Recognition of a serine hydroxymethyltransferase surface by a minibinder

A binder for this site on a serine hydroxymethyltransferase from Bacilli must cover aromatic and aliphatic side chains while accommodating the charged residues and exposed loop backbone around them. Burying a greasy group releases water, but burying a polar one is costly unless it finds a new partner. All structures and outcomes here are computed, with a model's assessment of the interface taking the place of any assay.

Target sequence: MIVRERENEFVLIEQDHHARASGDMMAYWRDSLFLGKEWRHSVNYAISQHDCGWKPFDKAPFWNDKKRAPHTFMDFPLSSKLVLYKQGIDQVEERDRYAALLCSVHFSSFLTHEAAEEAKKFVAQEKQRQERLMDSLEILNQSFLPFHYGLLQLGDNLSLYICLNEPGTTKEKEHPFFRNGIPLSPALNEIKKEKIQLYWRDNQTIVLDTFPFKEELTVSIKQKTVSKESIAAKGFLESYQKAGFQHMTVRLTTQNN

Starting binder, 91 residues: MKDFREKISELLQKMIKDVRDDGDPDAFDDFVEKLDELASENGKEIDDDFKDEMYEVFEELLEAAEDNDDDEFEEPAQAMKFFIYYLSKNI

Each step mutates the working design, the best binder so far, and is compared with it. The binder meets the target mainly through helices 1, 3 and 4.

Step 1. Four mutations, glutamate 60 to arginine, glutamate 74 to lysine, glutamate 75 to serine and lysine 81 to methionine, together underperform in silico and are dropped. Arg60 forfeits a salt bridge to target Lys67, and Met81 one to target Glu114. Ser75 trades contacts with target Asn64 and His71 for a backbone hydrogen bond, while Lys74 only grazes the target. The lost charge pairs may matter, but no mutation is isolated.

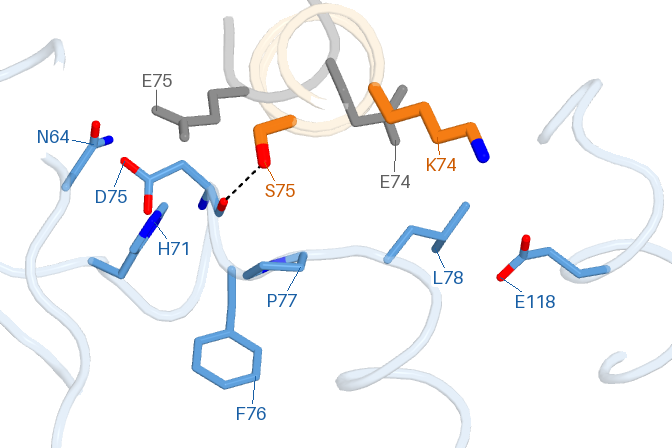
Glutamate 75 to serine and glutamate 74 to lysine near target Asn64, His71, Asp75 and Leu78, with old side chains gray, new ones orange and target residues blue. These views use one predicted model apiece and draw its polar contacts as dashes; the discussion ignores those that don't recur across predictions.

Step 2. Tyrosine 86 to leucine underperforms by a wide margin and is discarded. The tyrosine, on helix 4, lies against target Leu160, Phe177 and Phe178; with leucine, the model cannot place the binder reliably. Hydrophobicity alone seems insufficient here, perhaps because leucine lacks the ring's reach and flat face.

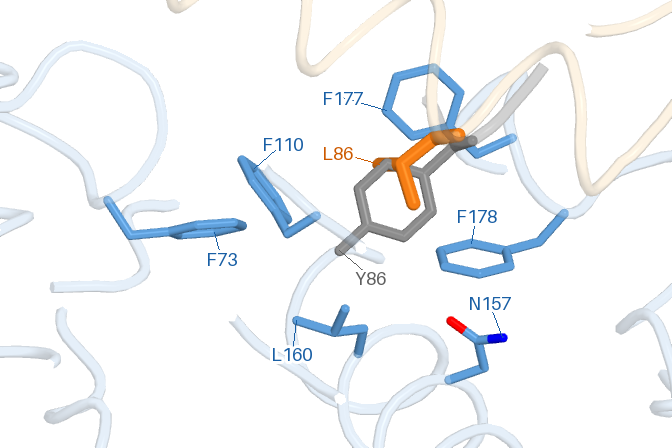
Tyrosine 86 to leucine beside target Leu160, Phe177 and Phe178.

Step 3. Arginine 5 to leucine with glutamate 6 to glutamine performs comparably, leaving the working design unchanged. Leu5 only brushes target His113, much as arginine does, and Gln6 rests on that histidine like the glutamate. Neither original charge forms a salt bridge with the target, which may explain the indifference.

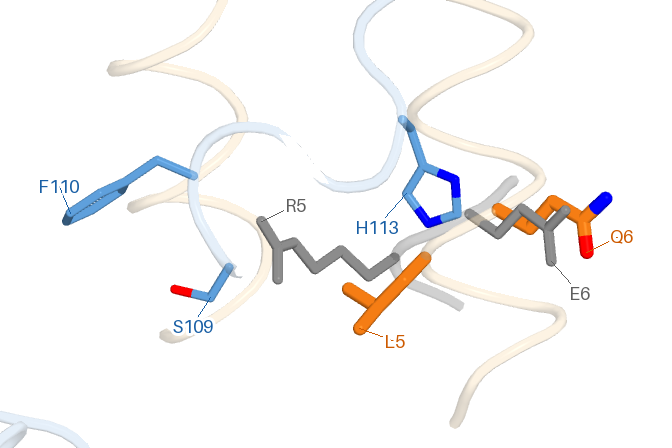
Arginine 5 to leucine and glutamate 6 to glutamine near target His113.

Step 4. Combining arginine 5 to serine, glutamine 78 to tryptophan and asparagine 90 to leucine gives a variant that underperforms severely and is rejected. No dependable binding geometry emerges. Gln78 normally hydrogen-bonds to target Lys81, and Asn90 to the backbone of target Phe177. A bulky indole might crowd the first position, and a leucine side chain cannot hydrogen-bond at the second, but the cause remains unresolved.

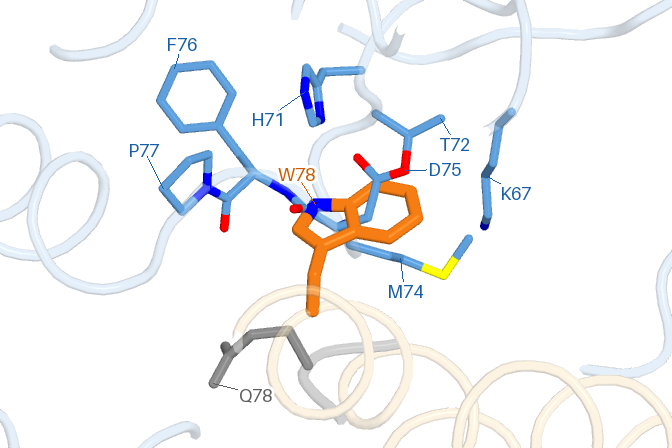
Glutamine 78 to tryptophan, laid onto the earlier design's pose near target Met74, Asp75 and Phe76.

Step 5. Aspartate 49 to glutamine makes no appreciable difference and is not retained. On helix 3, a salt bridge to target Arg179 becomes a hydrogen bond, so a neutral polar partner apparently suffices.

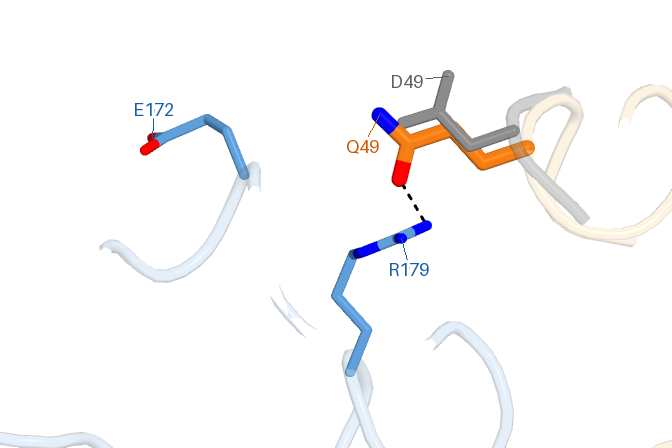
Aspartate 49 to glutamine beside target Arg179.

Step 6. Arginine 5 to leucine, now with glutamine 13 to asparagine, outperforms in silico and becomes the working design. Leu5 settles against target His113, while the shorter Asn13 gives up glutamine's hydrogen bond to that residue's backbone. Binder Glu63 also gains packing against target Lys66. Since Leu5 brings no gain in step 3, Asn13 or the pairing may be responsible, though the contacts leave this unclear.

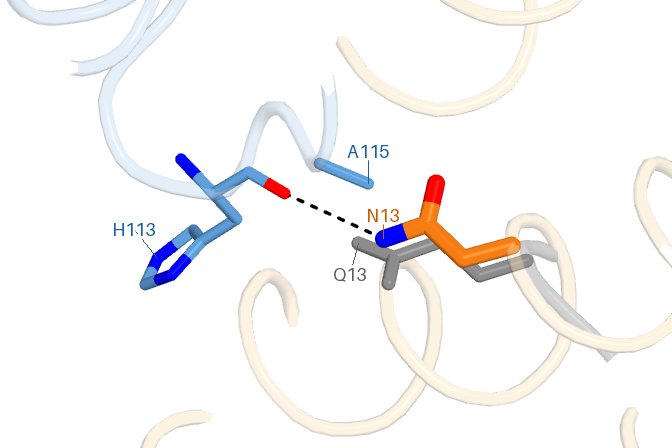
Glutamine 13 to asparagine near target His113 and Ala115.

Step 7. With glutamate 66 to isoleucine and asparagine 90 to glutamine, performance stays level, and neither is kept. Binder position 66 has no lasting target contact in either form. Gln90 preserves the hydrogen bonds that Asn90 now makes to target Lys195 and the backbone of Phe177 and Gly181, suggesting that either amide can serve.

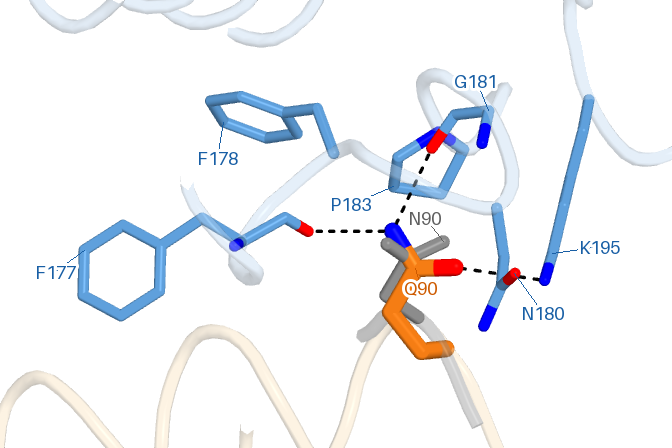
Asparagine 90 to glutamine among target Phe177, Gly181, Pro183 and Lys195.

Step 8. Alanine 64 to glutamate, glutamate 72 to phenylalanine and glutamine 78 to serine jointly underperform and are set aside. Glu64 gains a salt bridge to target Lys66, but Phe72 and binder Glu63 lose theirs. Ser78 exchanges packing on target Leu78 for hydrogen bonds to Lys81 and the Met74 backbone. The new polar contacts may not repay the disruption around Lys66.

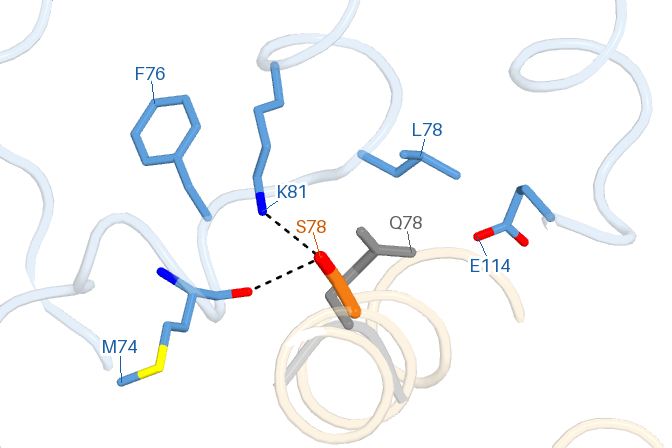
Glutamine 78 to serine near target Met74, Leu78 and Lys81.

Step 9. Phenylalanine 82 to leucine underperforms, so the phenylalanine stays. Its ring spans target Phe73, Met74 and Phe110, whereas leucine no longer reaches Phe110. Binder Tyr86 also loses touch with target Phe178, suggesting that a smaller side chain here loosens neighboring packing.

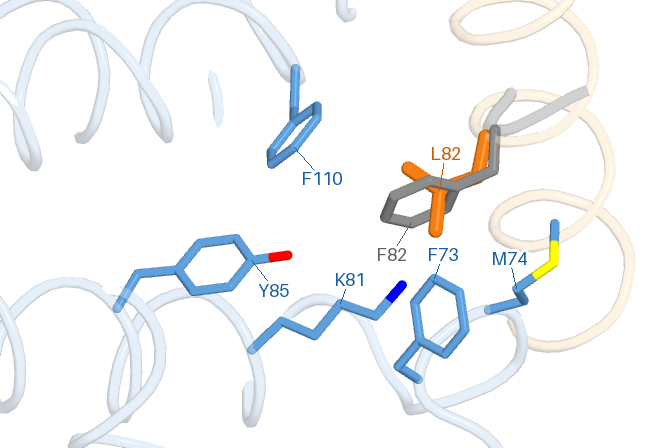
Phenylalanine 82 to leucine beside target Phe73, Met74 and Phe110.

Step 10. Leucine 5 to phenylalanine outperforms and is carried forward. Both side chains lie against target His113, so no new partner accounts for this isolated gain. A flat aromatic ring plausibly fits the imidazole better than a branched chain does.

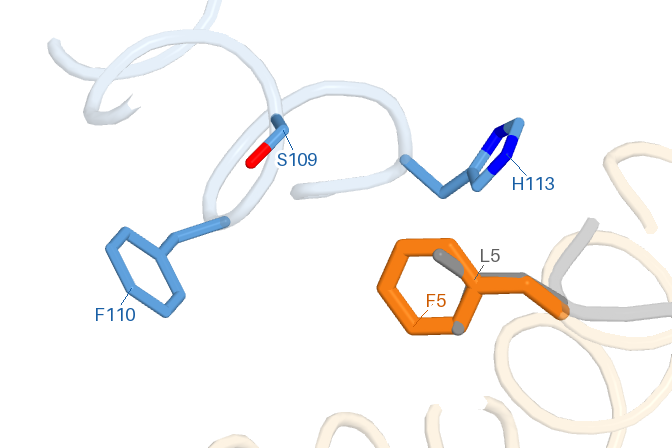
Leucine 5 to phenylalanine near target His113.

Step 11. The combination of isoleucine 8 to alanine, leucine 12 to lysine and glutamate 74 to aspartate outperforms, and all three enter the working design. Position 8 remains clear of the target. Lys12 forms a salt bridge with target Glu114, where leucine has no stable contact, and Asp74 hydrogen-bonds to the backbone of target Leu78. These additions may outweigh losses elsewhere, including binder Asp67's salt bridge to target Lys66, but credit cannot be divided.

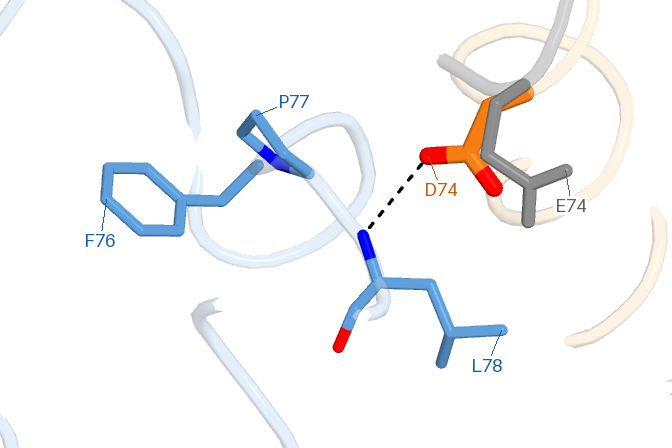
Glutamate 74 to aspartate near target Pro77 and Leu78.

Step 12. Glutamate 6 to glutamine, glutamate 53 to phenylalanine and asparagine 90 to glutamine leave performance essentially unchanged and are not adopted. Positions 6 and 53 still rest on target His113 and Pro176, respectively, and Gln90 keeps most of the asparagine's hydrogen bonds. Little changes at the interface, consistent with the outcome.

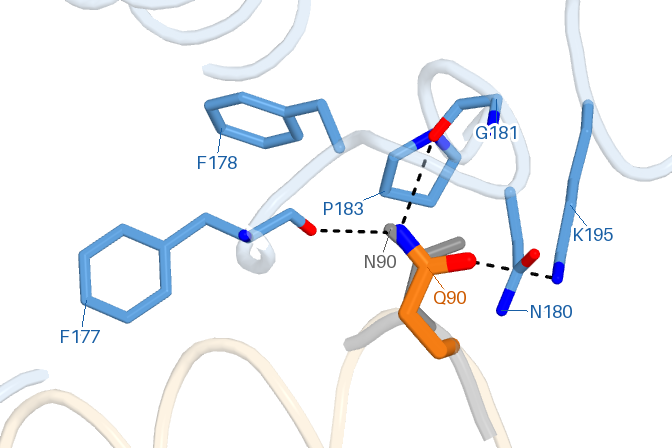
Asparagine 90 to glutamine near target Phe177, Gly181 and Lys195.

Step 13. A variant bearing phenylalanine 5 to threonine and tyrosine 86 to valine underperforms and is abandoned. Thr5 scarcely reaches target His113. Val86 retains target Phe177 but loses Leu160 and Phe178, and binder Asn90 loses its hydrogen bond to the Phe177 backbone. Steps 2 and 10 suggest that removing either ring could contribute.

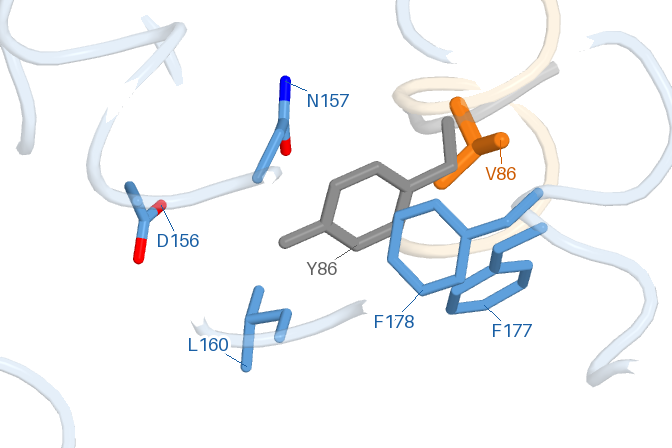
Tyrosine 86 to valine beside target Leu160, Phe177 and Phe178.

Step 14. Glutamate 6 to glutamine, glutamate 53 to phenylalanine, lysine 81 to methionine and phenylalanine 83 to alanine together outperform and are retained. Gln6 stays on target His113. Ala83 largely withdraws from target Phe177, while Phe53 shifts from Pro176 to target His175 and Phe177, perhaps using the vacated space. Met81 keeps lysine's packing on target Phe110, Leu111 and Glu114 without bringing a charge to that partly greasy patch. Because the first two mutations appear in the neutral step 12, and Met81 in the losing step 1, the benefit may depend on context.

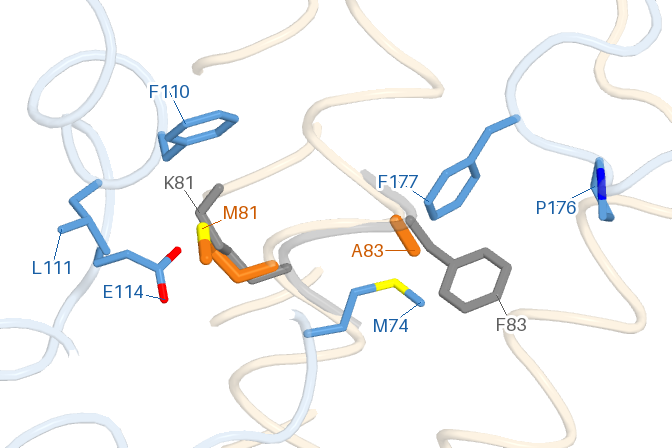
Lysine 81 to methionine and phenylalanine 83 to alanine near target Phe110, Leu111, Glu114 and Phe177.

Step 15. Serine 9 to threonine with tyrosine 86 to aspartate underperforms heavily and is discarded. Thr9 maintains the contact with target His113. Asp86 loses target Leu160 and Phe178, and binder Phe50 parts from target Pro176 and Phe177. A short carboxylate in this hydrophobic cluster is the likelier cause, in keeping with the poor showing of every smaller, nonaromatic replacement tried here.

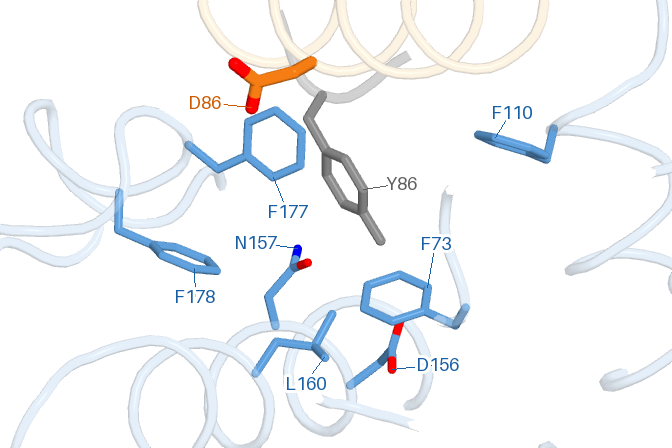
Tyrosine 86 to aspartate among target Asp156, Leu160, Phe177 and Phe178.

The best design is that of step 14, which also carries the mutations from steps 6, 10 and 11. It far outperforms the starting binder in silico, and its interface is predicted with confidence.

Final sequence: MKDFFQKASELKNKMIKDVRDDGDPDAFDDFVEKLDELASENGKEIDDDFKDFMYEVFEELLEAAEDNDDDEFDEPAQAMMFAIYYLSKNI

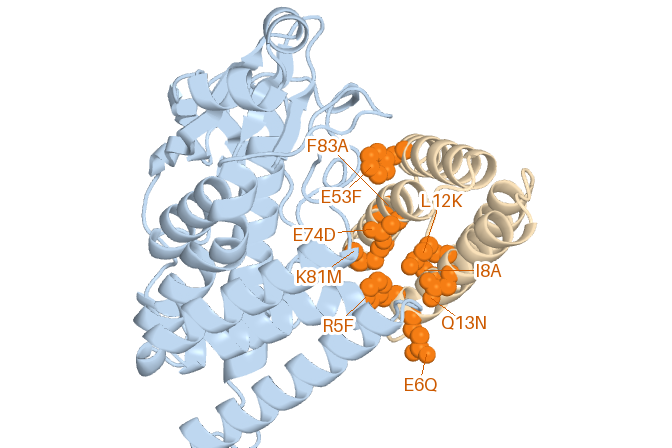
The final complex, with the target pale blue, the binder pale orange and side chains that differ from the start shown as orange spheres.

For this target, the predictions favor large aromatic side chains at three binder positions: Tyr86 against target Leu160, Phe177 and Phe178; Phe82 against target Phe73, Met74 and Phe110; and Phe5 against target His113. Binder Phe50, Phe53, Met81 and Tyr85 extend this packing, although none is tested alone.

Around that core, the favored design places acids at binder positions 60, 63, 67 and 72 facing target Lys66 and Lys67, a lysine at 12 facing target Glu114, and an aspartate at 74 beside the target Leu78 backbone. Either amide appears acceptable at binder position 90, and aspartate or glutamine at 49. The predictions argue against shrinking the aromatic residues at 82 and 86, placing a charge at 86 and, less certainly, removing the acids that face the target's lysines.